A protein surface crowded with both acidic and basic side chains poses an awkward problem: a binder must accommodate the charges while finding enough nonpolar surface to bury. The site considered here, on small ribosomal subunit protein uS17 from the TACK group, is such a surface, formed of strands and adjoining loops. The binder is an antibody Fv. All structures and binding effects described are predicted by computation, not measured.

Target sequence: MSLRKLPDYIVRDVNPPSSECNDKNCPWHGKINLRKGILEGEVISTKMTGTVTVLVEYLLYSKKYNRYERRRSKIHAHLPPCITVKEGDKVRIAEVRRLAKTVSHVVVGTLSKQS

Starting design: VH: QVQLQESGPGLVAPSQSLSITCTVSGFSLINSGDNWVRQPPGKGLEWLGMIDYNDFTEYNSALKSRLSISKDNSKSQVFLKMNSLHTDDTARYYCAREYFSNMAYWGQGTTVTVSS VL: DIVLTQSPASLSASVGETVTITCRASGNIDKLLAWYQQKQGKSPQLLVYYASKLEDGVPSRFSGSGSGTQYSLKINSLQPDDFGSYYCQHYLSNPTFGGGTKLEIK

Backbone model:
């Protein structure tokens, strides 16, 4: 099965999937619509089947200190079966329709280290 | 491999300004930021500030009025400027690059002595 | 700003011993805590992130734990190369370092 053609900004520096899958929610093998919400982060938990927890960084305006501060947040992302990750891996995730109460992103893949 | 090297003046007089350059080589990282950390002789580490890939800067609140961090992406350099030096600003100054949220890559540091 | 208090400030131990270093935060940092090792005369090196995850290449005799405001670094079966200084650092917001723990050979 050929891989779905995805925009460069989504797949740049991303390792391709290691296998094929029949997951309709897979960005590579399914037909799920990927929204423009693209984030990178670190996998901090793989305990849930089919879902990973990803730590992401953002800027938060602090009214108390009248300035922006860097903050981190946890995002739950669907993990397609064709993508293997472990805790500590760096991944790209893409916003999708809500797949579960706390899941609105899908893992695109692990990020390759450039040297 | 990501490598960082600090270059600074060595000896500086009190009340003058300090300028240190960090030259970064190796691959460019998503969500990376470049931090400045100092260590006075025999003492612990003190974070000074950072600049990220979007030119957002943050500074140690106690030192903010004296610090300026900037960069030149075309030369892969990050700059620290500190004004109104005191003798207690004597320290080894490090630059450190984040890999995601953590300072994973450190330079060897450069020693700055503030003395008359 | 979050203040990190490390204890002990210094510690003497023999090769083969197990030691534990603690880091207490002035507020909840939600496991956004890293540990750094600084060998004498060298730059700091990242050991642990997210309270308990080992950086690549760090020996498994190092382990981190904790949540909320209380964190620790445990070093099993100390080796000669483990002596030096250890710093905790939070990254919930602007990072700050703990005061450090100097680990010396007995």
């Amino acid at each position: 099965m050929s891989l779905r053609k995805l925009p460069d900004y989504i797949v740049r520096d991303v390792n391709p999937p290691s296998s094929e899958c029949n997951d309709k929610n897979c960005p590579w093998h399914g037909k799920i619509n990927l929204r423009k919400g693209i984030l990178e982060g670190e996998v901090i938990s793989t305990k849930m089947t089919g879902t990973v927890t990803v730590l992401v960084e953002y800027l938060l305006y602090s009214k108390k200190y009248n300035r922006y501060e860097r903050r981190r947040s946890k995002i739950h992302a669907h993990l397609p079966p064709c993508i293997t990750v472990k805790e500590g891996d760096k991944v790209r995730i893409a916003e999708v329709r809500r797949l579960a109460k706390t899941v609105s992103h899908v893992v695109v893949g692990t990020l390759s280290k450039q040297s | 491999q990501v490598q960082l090297q600090e270059s600074g003046p060595g000896l500086v007089a009190p009340s003058q300004s300090l300028s240190i350059t960090c030259t970064v080589s190796g691959f460019s990282l998503i969500n990376s930021g470049d931090n400045w950390v100092r260590q006075p002789p025999g003492k612990g580490l003190e974070w000074l500030g950072m600049i990220d890939y979007n030119d957002f800067t943050e500074y140690n609140s106690a030192l903010k009025s004296r610090l300026s961090i900037s960069k030149d992406n075309s030369k892969s350099q990050v700059f620290l400027k500190m004004n109104s030096l005191h003798t207690d600003d004597t320290a080894r100054y490090y630059c450190a690059r984040e890999y995601f949220s953590n300072m994973a890559y450190w330079g060897q540091g450069t020693t700055v002595t503030v003395s008359s | 700003d979050i203040v990190l208090t490390q204890s002990p400030a210094s510690l003497s131990a023999s090769v083969g011993e197990t030691v534990t270093i603690t880091c207490r935060a002035s507020g909840n940092i939600d496991k956004l805590l890293a540990w750094y090792q600084q060998k004498q005369g060298k730059s700091p090196q990242l050991l642990v992130y997210y309270a308990s995850k080992l950086e690549d290449g760090v020996p498994s005799r190092f382990s981190g734990s904790g949540s909320g405001t209380q964190y620790s670094l445990k070093i099993n079966s100390l080796q000669p190369d483990d002596f030096g200084s250890y710093y905790c650092q939070h990254y919930l917001s602007n990072p700050t370092f703990g005061g450090g723990t100097k680990l010396e050979i007995k």

Numbering is sequential along each chain. Binder residues carry the prefix VH or VL, and all others belong to the target. At the outset, VH Phe56 lies against Leu59, Tyr68 and Arg70, VH Phe100 covers Glu40, Gly41, Lys90 and Leu111, and VL Tyr50 rests on Ile44.

The first step, VH Phe56→Leu, is predicted to destabilize the complex, and the starting design stays. The CDR-H2 ring spans Leu59, Tyr68 and Arg70, whereas with leucine the model finds no reliable binding arrangement. A shorter, branched side chain may cover this patch poorly.

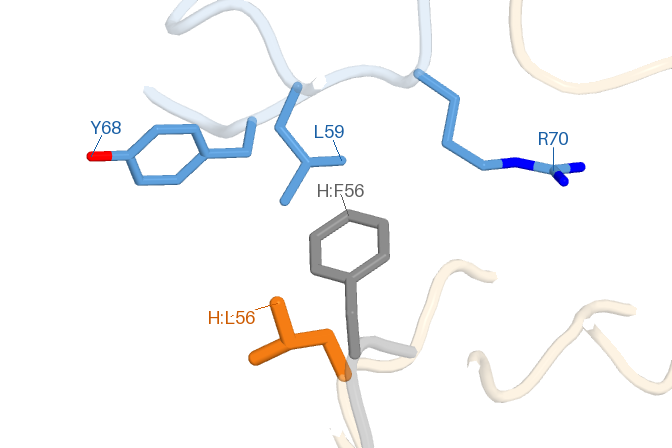
VH Phe56→Leu, laid onto the earlier pose near Leu59, Tyr68 and Arg70, with the old side chain gray, the new one orange and target residues blue. These views use one predicted model apiece and draw its polar contacts as dashes; a bond that most other predictions lack is treated as absent in the text.

VH Asp52→Tyr and VL Tyr49→Thr together come out ahead in the prediction and become the running best. In CDR-H2, an aspartate with no stable contact gives way to a ring that lies against Leu59 and Arg70 and hydrogen-bonds to the arginine. The smaller framework residue VL Thr49 only grazes Glu42 and Lys90. The new aromatic contacts are a plausible benefit, but the binder also repositions, and neither change can be credited alone.

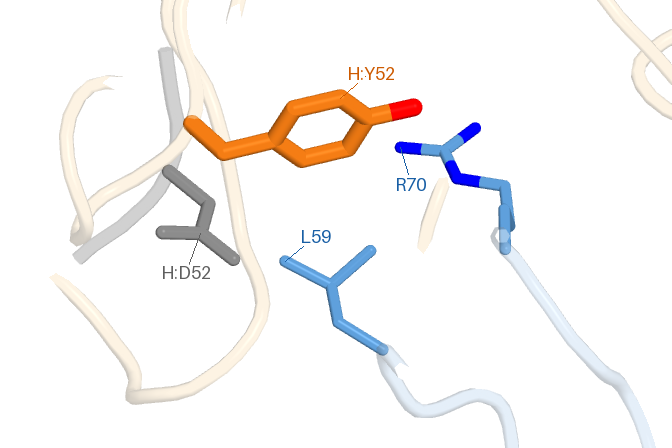
VH Asp52→Tyr beside Leu59 and Arg70.

With VH Phe27→Leu, the design scores about level with the running best, which is retained. This CDR-H1 position loses most of its contact with Gln114, suggesting that contact near the target's C-terminus contributes little.

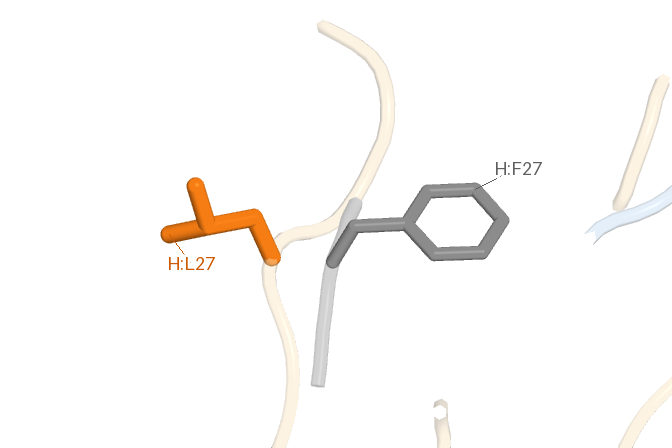
VH Phe27→Leu, with the old binder laid onto the new pose and no target residue close enough to draw.

VL Thr49→Glu is far less likely to bind, by the model, and is discarded. The glutamate does form a salt bridge with Lys90, but this position also borders Glu42. Repulsion from that acid, or the cost of stripping water from a carboxylate, may outweigh the new pairing.

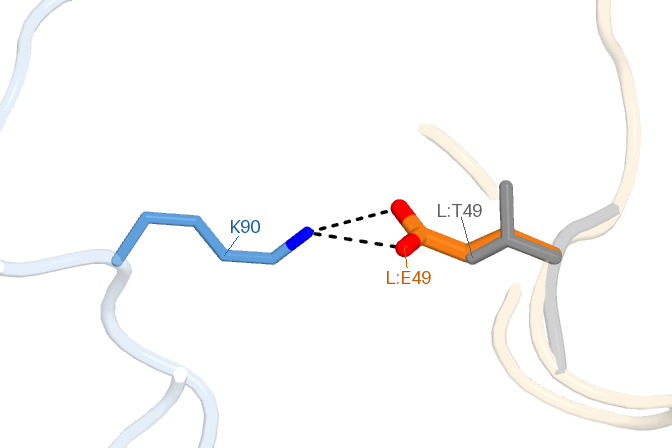
VL Thr49→Glu beside Lys90, with the old binder laid onto the new pose.

VH Phe100→Tyr leaves the prediction essentially unchanged, so phenylalanine stays. The CDR-H3 ring still meets Glu40 and Lys90, trades Gly41 for Leu111 and adds a backbone hydrogen bond with Lys90. Elsewhere, the salt bridge from VH Glu98 to Arg70 is lost, so gains and losses may cancel.

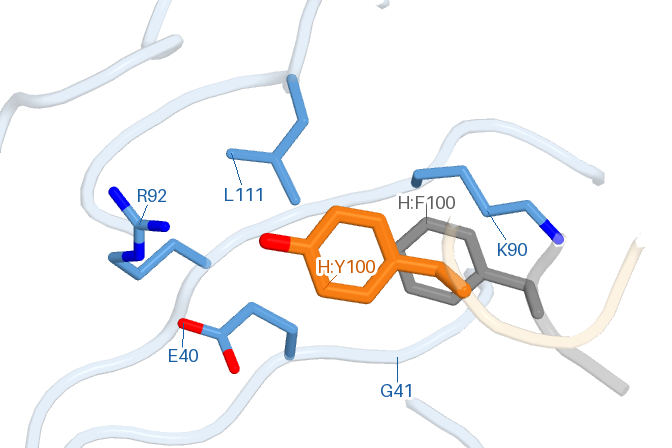
VH Phe100→Tyr among Glu40, Gly41, Lys90, Arg92 and Leu111.

The next step pairs VH Phe56→Tyr with VL Thr49→Tyr; it scores below the running best and is dropped. VH Tyr56 keeps the contact with Tyr68, while the restored VL Tyr49 merely brushes Lys90. The binder shifts, bringing CDR-H1 against Ile38 and Glu40 but separating VL Tyr50 from Ile44 and VH Met50 from Arg70. Either change could be responsible.

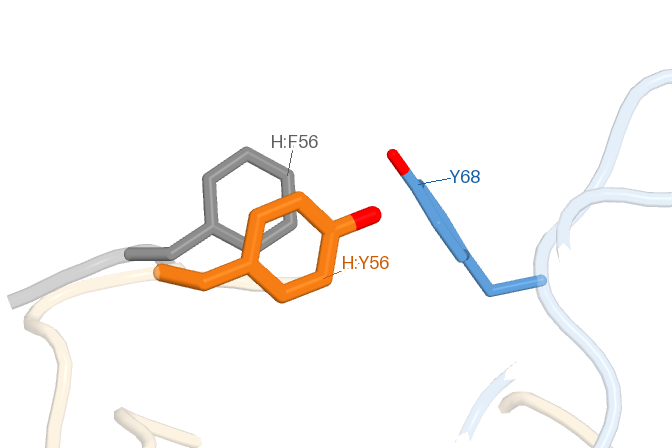
VH Phe56→Tyr beside Tyr68, with the old binder laid onto the new pose.

VL Tyr50→Leu comes out behind in the prediction, and tyrosine is kept. Leucine preserves this CDR-L2 position's contact with Ile44 and even adds Glu87 and Gly88, so the contacts do not explain the result. A flat ring may simply fit the strand surface better.

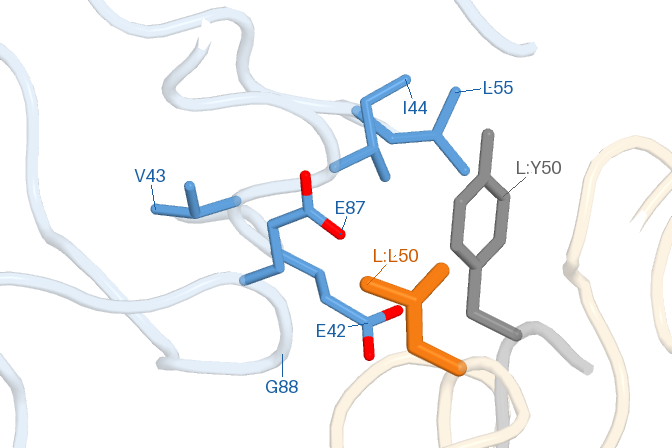
VL Tyr50→Leu near Glu42, Val43, Ile44, Leu55, Glu87 and Gly88.

VH Tyr99→Trp is predicted to stabilize the complex and is carried forward. The tyrosine in CDR-H3 touches Lys90 and Lys113; tryptophan instead lies along Leu111, Ser112 and Lys113, and VH Ala104 also reaches that last lysine. The broader indole probably buries more of this loop, including the nonpolar stem of the lysine side chain.

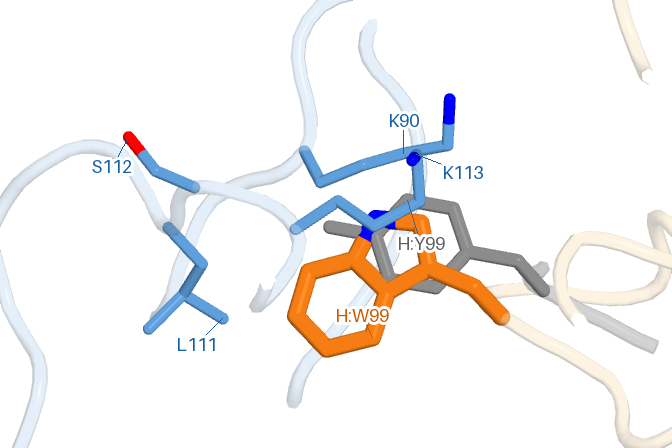
VH Tyr99→Trp beside Lys90, Leu111, Ser112 and Lys113.

Combining VL Lys31→Tyr with VL Asn94→Tyr makes the design less likely to bind, by the model, and neither is kept. The first change, in CDR-L1, gives up a salt bridge with Glu87 without a lasting replacement. The second, in CDR-L3, exchanges a glancing contact with Arg70 for a hydrogen bond to the Tyr68 backbone. Contacts with Leu55 and the Ile44 backbone also disappear, and the cost cannot be assigned to one change.

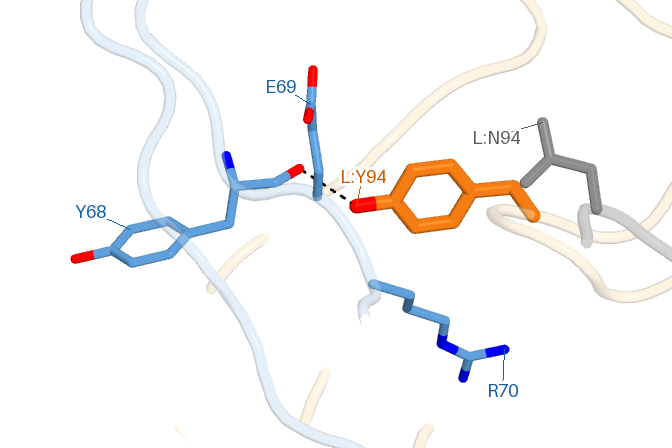
VL Asn94→Tyr near Tyr68, Glu69 and Arg70.

VL Leu92→Tyr neither stabilizes nor destabilizes the predicted complex appreciably, and leucine remains. Both residues hydrogen-bond to Arg72 through the CDR-L3 backbone, an interaction that needs no particular side chain.

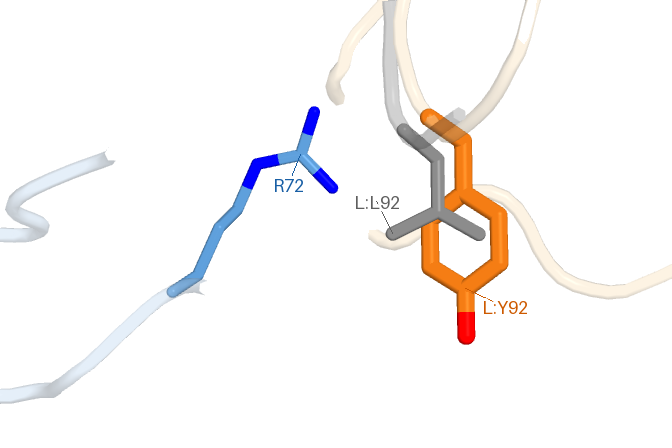
VL Leu92→Tyr beside Arg72.

VH Asn54→Val with VL Lys31→His scores above the running best and replaces it. In CDR-H2, valine settles against Tyr68, which asparagine only skims, and VH Phe56 regains Arg70, although VH Tyr52 loses its hydrogen bond there. Histidine makes no persistent contact, so the Glu87 salt bridge again disappears and seems dispensable. Better nonpolar contact around Tyr68 is a reasonable explanation, though the two changes are not tested apart.

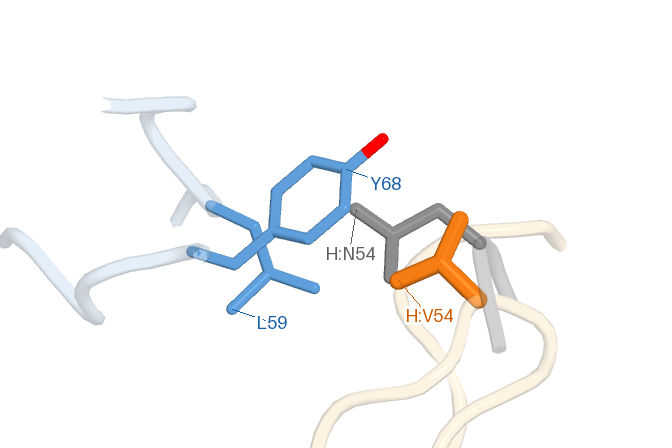
VH Asn54→Val beside Leu59 and Tyr68.

VL Lys53→Ile is more likely to bind, by the model, and joins the running best. The CDR-L2 lysine touches Gly88 and forms a salt bridge with Asp89; isoleucine gives up the bridge and fits against Ile44, Glu87 and Gly88. VH Met50 and VH Glu98 also engage Arg70. Covering Ile44 is plausibly worth more than an ion pair that must compete with water.

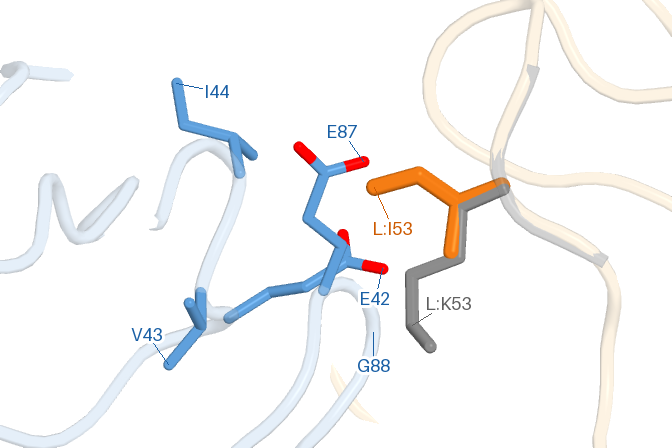
VL Lys53→Ile near Glu42, Val43, Ile44, Glu87 and Gly88, with the old binder laid onto the new pose.

VL Leu92→Met comes out roughly even in the prediction and is not adopted. Each residue makes only marginal contact with Arg72, consistent with the position's earlier indifference to tyrosine.

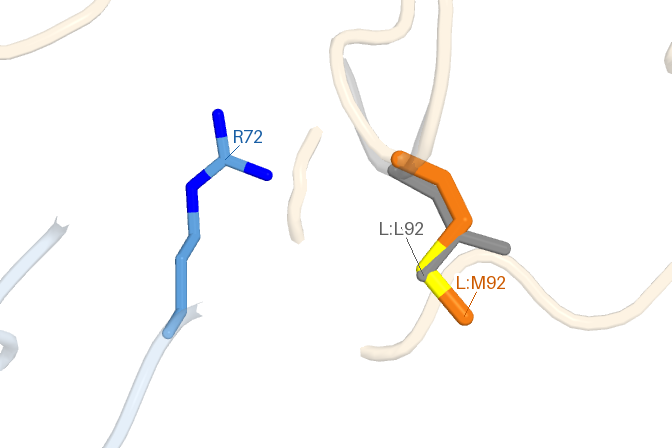
VL Leu92→Met beside Arg72.

VH Phe56→Met together with VL Tyr50→Phe scores about the same as the running best, which stands. Methionine keeps Tyr68 but loses Leu59, while phenylalanine keeps Ile44 and Leu55 but cannot hydrogen-bond to Lys74. Unless the effects offset each other, the VL ring matters more than its hydroxyl, and VH position 56 need not be aromatic in this background.

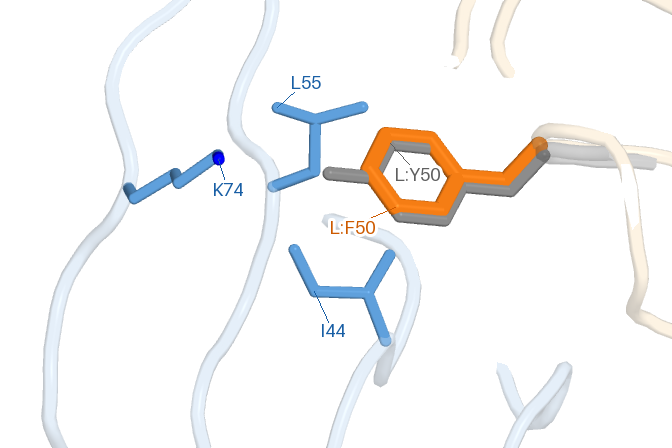
VL Tyr50→Phe beside Ile44, Leu55 and Lys74.

VH Tyr52→Arg with VH Trp99→Glu is predicted to destabilize the complex severely, and both are rejected. The tyrosine's contacts with Glu57, Leu59 and Arg70 and the tryptophan's with Lys90, Ser112 and Lys113 give way to a model with no dependable pose. Each new charge has a potential partner nearby, but two broad rings are removed and the arginine may be repelled by Arg70. Their separate effects are unknown.

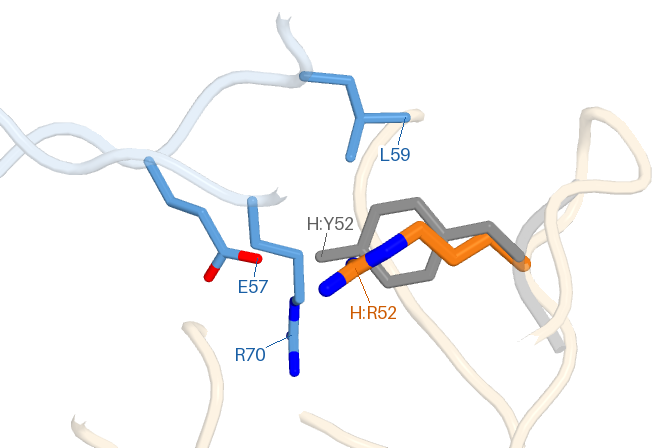
VH Tyr52→Arg, laid onto the earlier pose near Glu57, Leu59 and Arg70.

The best design overall carries VH Asp52→Tyr, VH Asn54→Val, VH Tyr99→Trp, VL Lys31→His, VL Tyr49→Thr and VL Lys53→Ile. It comes out far ahead of the start in the prediction, and its interface is modelled with confidence.

Final design: VH: QVQLQESGPGLVAPSQSLSITCTVSGFSLINSGDNWVRQPPGKGLEWLGMIYYVDFTEYNSALKSRLSISKDNSKSQVFLKMNSLHTDDTARYYCAREWFSNMAYWGQGTTVTVSS VL: DIVLTQSPASLSASVGETVTITCRASGNIDHLLAWYQQKQGKSPQLLVTYASILEDGVPSRFSGSGSGTQYSLKINSLQPDDFGSYYCQHYLSNPTFGGGTKLEIK

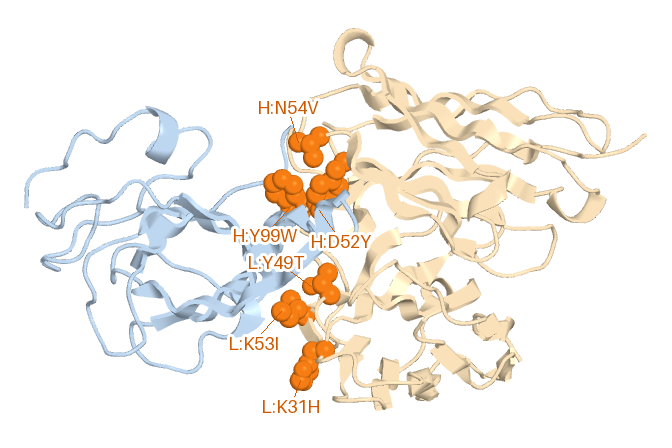
The whole final complex, with the target pale blue, the binder pale orange and side chains that differ from the start as orange spheres.

The predictions favor covering three regions of this target with aromatic or other nonpolar side chains. Leu59, Tyr68 and Arg70 suit tyrosine at VH 52 and phenylalanine, or possibly methionine, at VH 56, with valine at VH 54 nearby. The region of Lys90 and the loop through Lys113 suits tryptophan at VH 99 and phenylalanine or tyrosine at VH 100. Ile44 and its neighbors suit a ring at VL 50 and isoleucine at VL 53. Polar contacts accompany these patches, including VH Glu98 with Arg70, VL Asp30 with Lys74 and VL Thr49 with Glu42, whereas VH 27 and VL 92 tolerate the replacements tried. The predictions disfavor leucine at VH 56 or VL 50, an acid at VL 49, and exchanging the rings at VH 52 and VH 99 together for charges, even where an opposite charge lies close by.